Nanobody swaps against a Bifidobacterium gallicum ATPase

The nanobody covers a mostly helical surface of an ATPase from Bifidobacterium gallicum, where hydrophobic side chains lie among polar and charged ones. All structures and binding outcomes here come from prediction, not measurement.

Target sequence: MRYEVYFIFDRGQQLEGIVFIELLRRGYQVHVGRMGSTEIDFVAERGQQRWYIQVTWSMANEVTRERELAPLRQITDAFPRLVLTMDRTDVGTGVTADGIQIMHAVDWLLGEGTLPGQY

Starting nanobody: QVQLQESGGGLVQAGGSLRLSCKASGIPGDPMQHTWYRQAPGKERELVALILWIYYDGTVDSVKGRFTISRDNVQNTVYLEMNNLKPEDTAVYYCNASMASGYHTYWGQGTQVTVSS

Here is the predicted structure of the unmutated complex.
Amino acid sequence: MRYEVYFIFDRGQQLEGIVFIELLRRGYQVHVGRMGSTEIDFVAERGQQRWYIQVTWSMANEVTRERELAPLRQITDAFPRLVLTMDRTDVGTGVTADGIQIMHAVDWLLGEGTLPGQY
Amino acid sequence: QVQLQESGGGLVQAGGSLRLSCKASGIPGDPMQHTWYRQAPGKERELVALILWIYYDGTVDSVKGRFTISRDNVQNTVYLEMNNLKPEDTAVYYCNASMASGYHTYWGQGTQVTVSS
Repeated sequence: MRYEVYFIFDRGQQLEGIVFIELLRRGYQVHVGRMGSTEIDFVAERGQQRWYIQVTWSMANEVTRERELAPLRQITDAFPRLVLTMDRTDVGTGVTADGIQIMHAVDWLLGEGTLPGQY
Repeated sequence: QVQLQESGGGLVQAGGSLRLSCKASGIPGDPMQHTWYRQAPGKERELVALILWIYYDGTVDSVKGRFTISRDNVQNTVYLEMNNLKPEDTAVYYCNASMASGYHTYWGQGTQVTVSS
């Protein structure tokens, strides 16, 4: 398999790298989160603030949507939970019924939305 | 050794246009993200536009509809087309390239854009 084809198929991991670099640039300490038997892509901390962040290319498929949301639903504290997606149809109203925020990743990278760095 | 070189800045009258270029050399592989920032005197460096690969781009609200970012993969060059320029667009413009591999970013030296009223 050529690098170019493999590289294209790994866009999700590359998007995670872009989000990671941006979180560091905004001054966050960033960790891979573990919640029971599942992992959260990023736990971003700055001062007294914490964000739980999942990064996905798309979750239009219901199975994929549940897989991305389930780790965030295990969070028992009051800190905000966010999904960044490349598929605008995933965003919907921007929040799930149980309070998980959903944003398009490009909008988030441009500094739009509710994460620190908007100020 | 990675080098980013901006060009195309200069002095232009309000309402005018400029096209900035950011040519990259020595980059190991294809950067995933290219970003233009600007820094006006006495202000913090601020994001202006970004492009992921060649298809996913955007600009901040203050320049939306006036600025366009694009990438030429053959020339390994990223452009910022700036139209209907305003005095408040006066700044040093920097390009940046981000790599997922090794989580590296690279900065250019900057190019001055001055918009006279």

Numbering runs sequentially along each chain, not by an antibody scheme. Swaps are always in the binder, and target residues are marked as such. Each mutant is built on the running best, initially the starting nanobody.

Is the mutant with Q33S in CDR1, G58A in CDR2, and S98V and A100N in CDR3 predicted to retain, exceed or fall short of the starting design's binding?

Result: Exceeds it, and becomes the running best. S33 trades glutamine's contact with target I18 for a hydrogen bond to target Q14. V98 rests against target Q14, G17 and I18, where serine only grazed target I21. Residue 100 moves from target Q14 to F9, while A58 stays peripheral. Closer packing on the helix may help, but the whole binder shifts and no swap can be credited alone.

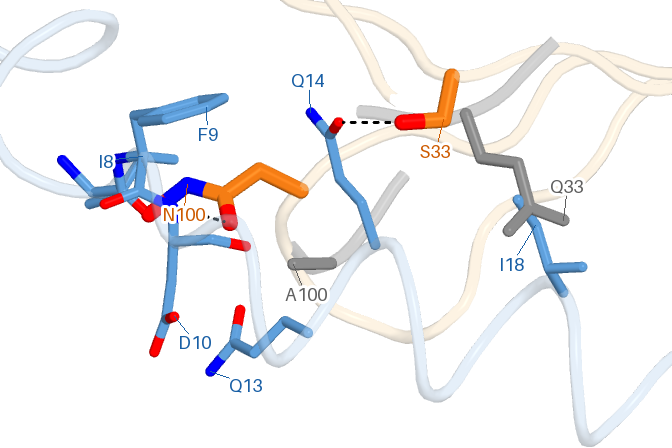
A100N and Q33S near target F9, Q14 and I18, with the old binder overlaid on the new pose, old side chains gray, new ones orange and target residues blue. Here and below, any dashes link polar atoms that lie close in one sampled model; some don't hold up in repeat predictions, and the text doesn't count them.

Is predicted binding better, worse or the same with D30S in CDR1 plus Y103K and T105Y in CDR3?

Result: Better, and all three are carried forward. Threonine 105 met only target I21, whereas tyrosine spreads over target F20, I21 and L24. Covering that hydrophobic patch may outweigh losing Y103's contacts with target E16 and V32. Residue 30 makes no lasting contact in either form.

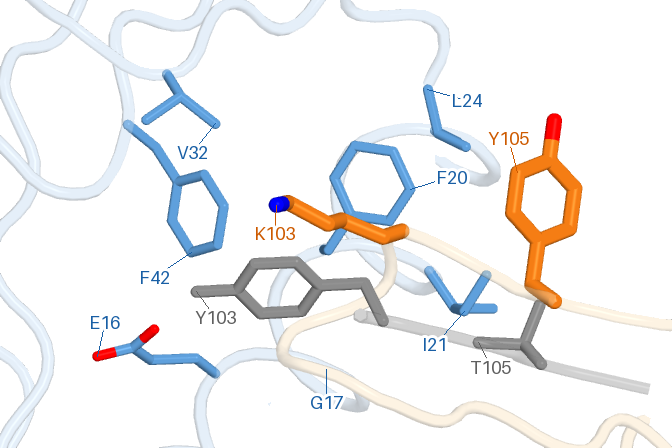
T105Y and Y103K with target E16, F20, I21, L24 and V32.

Is the mutant with L52D and T59D in CDR2 and Y105D in CDR3 expected to bind worse?

Result: Yes, far worse, and it cannot be placed reliably on the target. L52 nestled among target Q14, L15, I18 and W57, Y105 covered the hydrophobic patch, and T59 only brushed target L110. Burying carboxylates at the first two sites is probably costly.

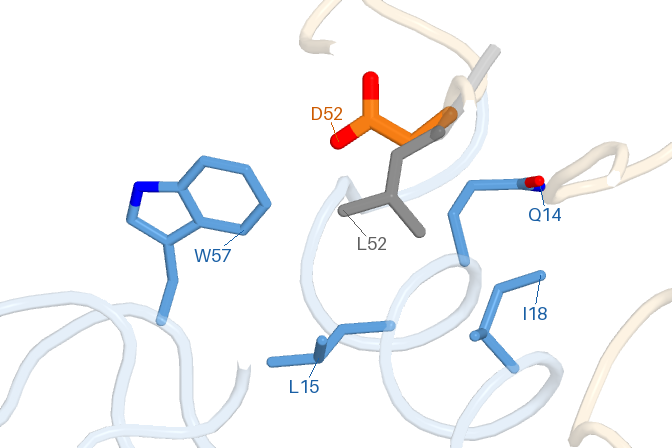
L52D overlaid on the earlier pose, near target Q14, L15, I18 and W57.

Determine whether P31D, in CDR1, retains, exceeds or falls short of the running best's predicted binding.

Result: Roughly retains it, and is not kept. Proline's contact with target F7 gives way to a backbone hydrogen bond with target Q14, but the new negative charge lies near target D10. Gain and cost may cancel.

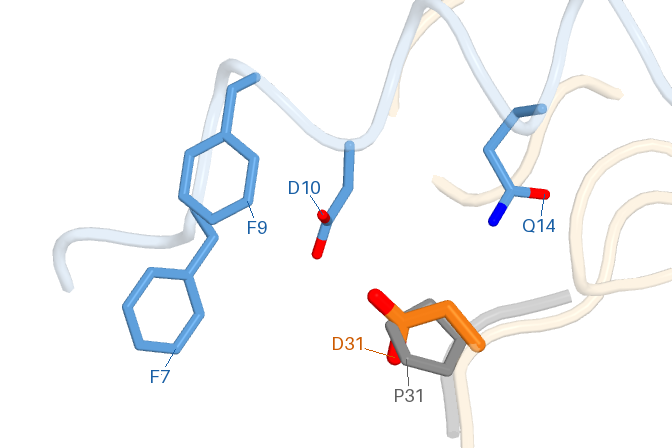
P31D with target F7, F9, D10 and Q14.

Does A58R, in CDR2, make modelled binding better, worse or the same?

Result: Far worse. Alanine only skimmed target V106 and L110. Arginine leans on target V106 but brings its charge close to target R88, so repulsion is a likely cause.

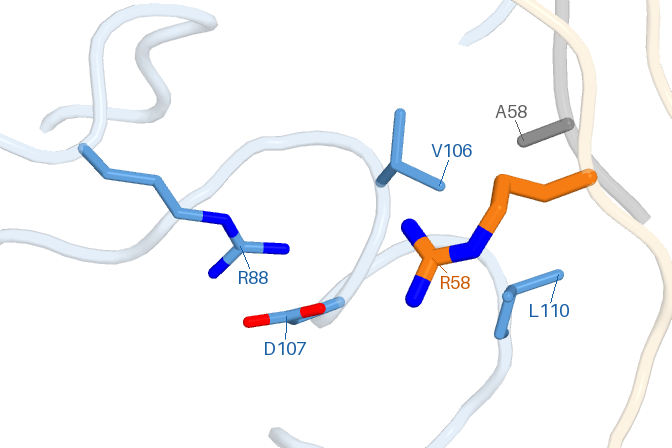
A58R with target R88, V106, D107 and L110.

Is Y56Q, in CDR2, going to weaken predicted binding?

Result: Yes, greatly. Tyrosine lay against target M86 and V106, and glutamine leaves them for target W57, which binder Y55 no longer contacts. A flexible amide seems a poor substitute for a ring on these nonpolar side chains.

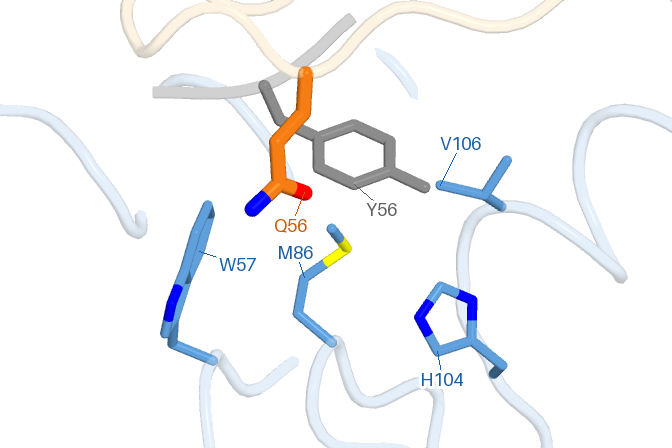
Y56Q with target W57, M86, H104 and V106.

Does the mutant with S33V, L52Q, Y56F and S101T, spanning all three CDRs, retain, exceed or fall short of the running best's computed binding?

Result: Falls far short, with no dependable bound arrangement. The swaps remove the S33 hydroxyl that bonded to target Q14 and make the hydrophobic position 52 polar. Y56F, by target M86, and S101T, by target E16, are chemically milder, though the effects cannot be separated.

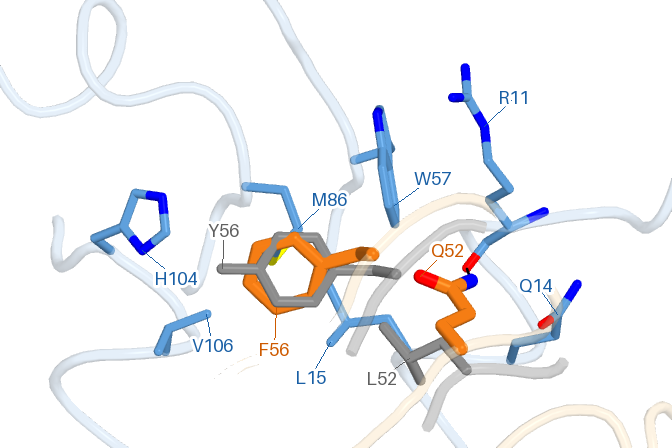
L52Q and Y56F with target Q14, L15, W57, M86 and V106.

Is L52N alone predicted to be better, worse or the same for binding?

Result: Far worse, and its placement is uncertain. Asparagine is close to leucine in size but polar, which suggests that the site lined by target L15, I18 and W57 needs a hydrophobic occupant.

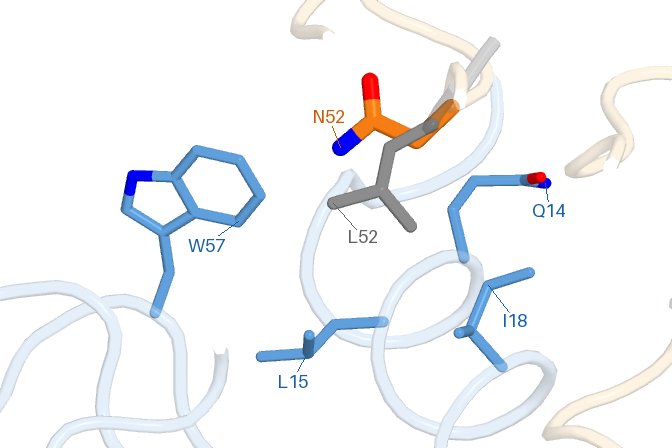
L52N overlaid on the earlier pose, near target Q14, L15, I18 and W57.

Is the CDR2 mutant Y55D expected to bind worse?

Result: Yes, much worse. Tyrosine rested on target R11 and W57, while aspartate holds no stable contact. The binder shifts, its W53 takes over those partners, and its L52 slips off target Q14 and L15. A negative charge apparently cannot replace the ring's packing, even near an arginine.

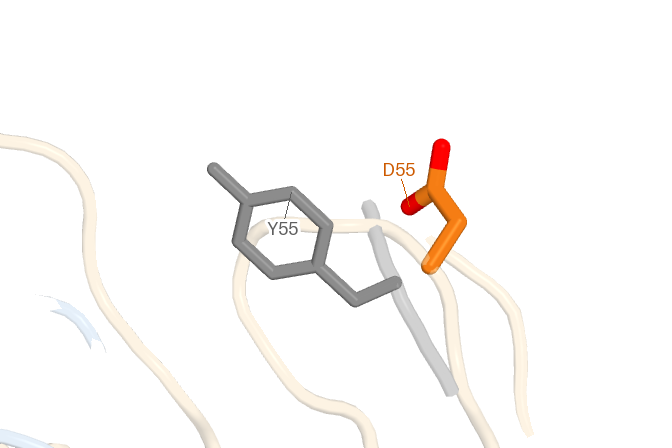
Y55D with the old binder overlaid on the new pose and no target residue close enough to draw.

Determine whether L52P retains, exceeds or falls short of the running best's modelled binding.

Result: Falls far short, with no credible pose. Proline lacks leucine's reach toward target I18 and W57, and it also constrains the backbone, which may distort CDR2.

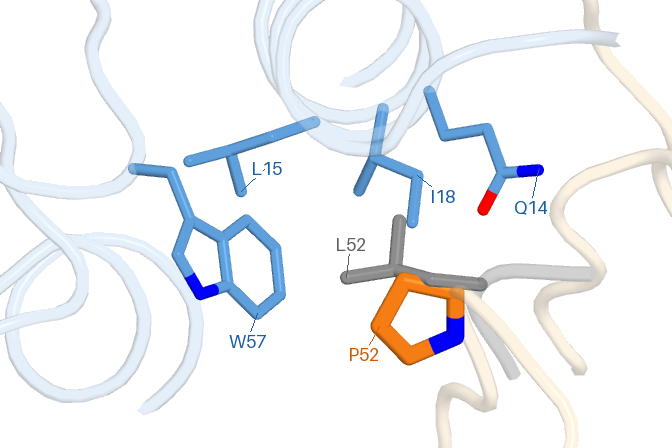
L52P with target Q14, L15, I18 and W57.

Is predicted binding better, worse or the same with S30T and P31V in CDR1, Y55L in CDR2 and S101K in CDR3?

Result: Worse. T30 stays free of the target, and V31 keeps proline's contact with target F7. K101 replaces a hydrogen bond to target E16 with salt bridges to target E16 and D41, but L55 leaves target R11 and W57 for F7. Losing the aromatic contact may cost more than the salt bridges return.

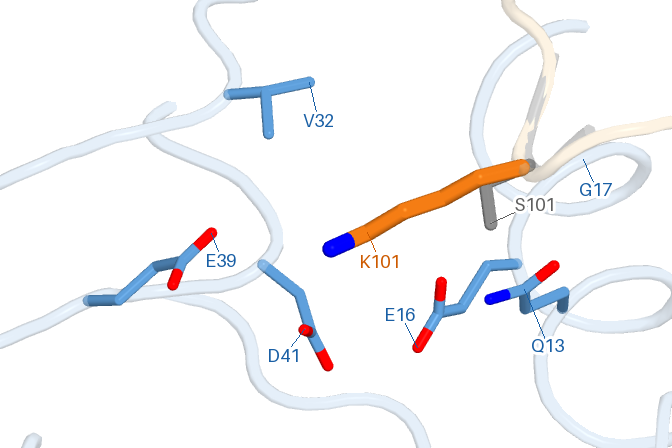
S101K with target Q13, E16 and D41.

Is the L52I mutant predicted to bind worse?

Result: No, better, and it becomes the running best. Isoleucine keeps target I18 and W57 while giving up target Q14 and L15. Elsewhere, binder L47 gains target L110 and binder V98 loses target I18. The branched shape may fit better while staying hydrophobic, though the contacts alone do not explain the gain.

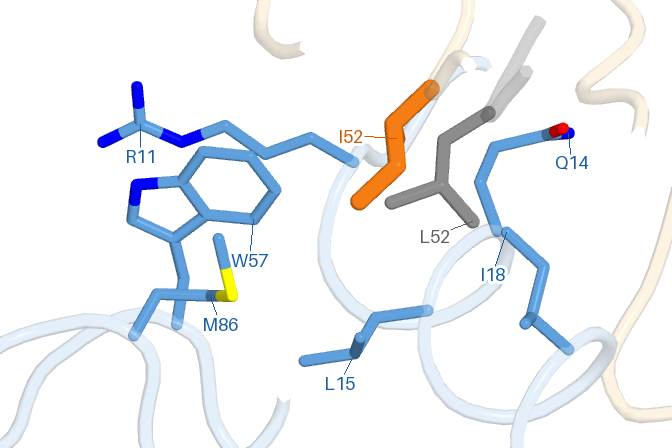
L52I with target Q14, L15, I18, W57 and M86.

Does Y56R retain, exceed or fall short of the new running best's computed binding?

Result: Falls far short. Arginine still touches target M86 but loses target V106, and binder S33, T35 and L47 each give up an interaction. As with glutamine, a flexible polar side chain appears ill suited to this nonpolar surface.

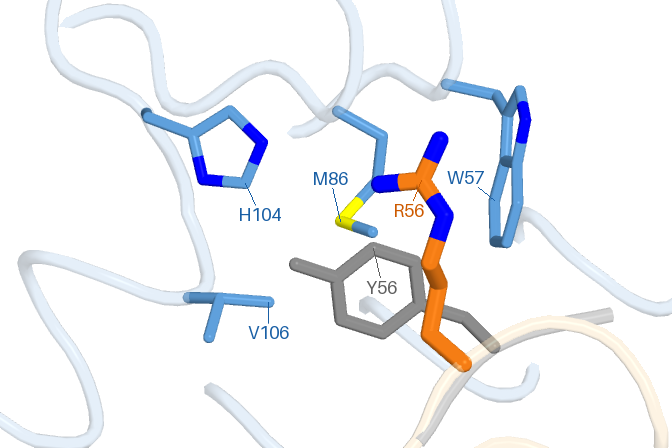
Y56R with target W57, M86, H104 and V106.

Do T35I in CDR1, L50Y in CDR2, and G102R and H104A in CDR3 make predicted binding better, worse or the same?

Result: Far worse. I35 adds target I21 to its contact with target I18. R102 reaches target F20, V32, F42 and the D41 backbone, where glycine hardly touched the surface, and residue 104 stays unengaged. However, Y50 loses target L110 and binder I52 loses target I18. Added bulk may disturb the central fit despite the new contacts.

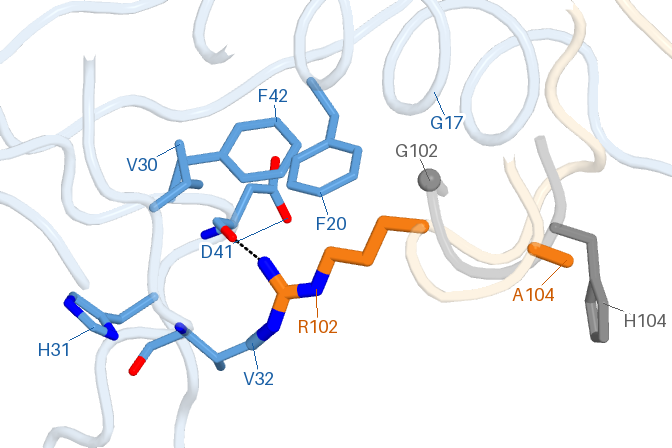
G102R and H104A with target F20, V32, D41 and F42.

Is the mutant with S30R, L50E, Y56N and S101R, across all three CDRs, expected to bind worse?

Result: Yes, far worse, and no trustworthy complex emerges. L50 sat on target L109 and L110, and Y56 on target M86 and V106, so their charged or polar replacements are plausible causes. S101 bonded to target E16 and S30 had no stable partner, but what the arginines contribute is unclear.

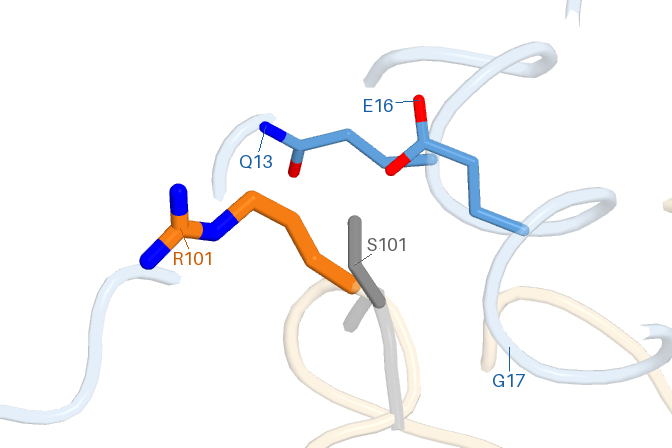
S101R overlaid on the earlier pose, near target Q13, E16 and G17.

Determine whether M32A in CDR1, combined with Y56F, G102R and H104A, retains, exceeds or falls short of the running best's predicted binding.

Result: Roughly retains it, and is not carried forward. F56 keeps tyrosine's contacts with target M86 and V106, suggesting that the ring matters more than the hydroxyl. R102 settles on target F20, while residues 32 and 104 remain marginal. Since G102R and H104A are tolerated here, T35I or L50Y more likely caused the loss in the earlier mutant that shared them.

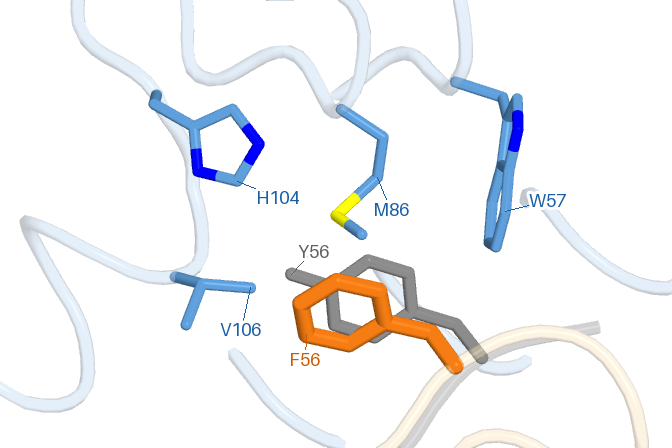
Y56F with target W57, M86, H104 and V106.

Is the mutant with M32F in CDR1 and W53I and Y55D in CDR2 predicted to bind worse?

Result: Yes, worse. Residue 32 still only grazes target Q14. I53 meets target D10, R11 and Q14, where tryptophan had no lasting contact, but D55 again loses target R11 and W57. That loss probably dominates, given the outcome of Y55D alone.

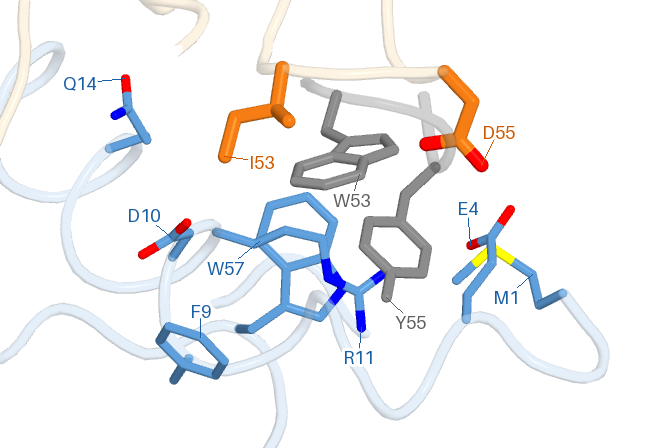
Y55D and W53I with target D10, R11, Q14 and W57.

Is W53G, in CDR2, better, worse or the same for modelled binding?

Result: Worse. Tryptophan had no persistent target contact and glycine gains a backbone hydrogen bond to target Q14, so the contacts do not explain the drop. Glycine may leave the loop too flexible.

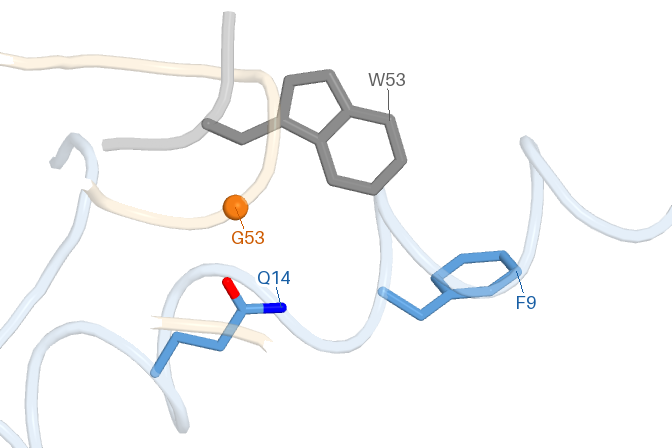
W53G with target F9 and Q14.

The best design overall carries D30S, Q33S, L52I, G58A, S98V, A100N, Y103K and T105Y. It is predicted to bind far better than the start, with moderate confidence in the modelled interface.

Final nanobody: QVQLQESGGGLVQAGGSLRLSCKASGIPGSPMSHTWYRQAPGKERELVALIIWIYYDATVDSVKGRFTISRDNVQNTVYLEMNNLKPEDTAVYYCNAVMNSGKHYYWGQGTQVTVSS

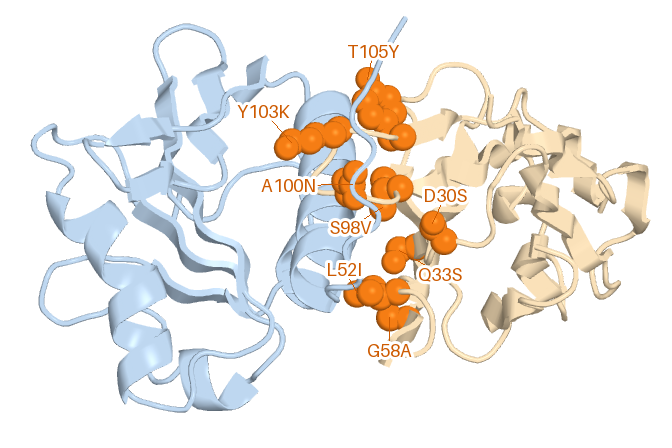
The final complex, with the target pale blue, the binder pale orange and side chains that differ from the start as orange spheres.

For this target, the predictions favor a hydrophobic CDR2 face. Binder position 52 prefers a branched aliphatic side chain, isoleucine over leucine, against target I18 and W57. Position 56 suits an aromatic ring on target M86 and V106, and position 55 a tyrosine on target R11 and W57.

With support only from combined swaps, they also favor leucine at 50 on target L109 and L110, a small hydrogen-bonding serine at 33 for target Q14, valine at 98 over target G17 and I21, and tyrosine at 105 on target F20 and I21. Framework residues Y37, E44 and R45 engage target R25 in the model, though no swap tests them.

The predictions disfavor polar residues or proline at 52, loss of the rings at 55 and 56, glycine at 53, and arginine at 58 near target R88. Extra salt bridges or contacts elsewhere are not expected to make up for disturbed CDR2 packing.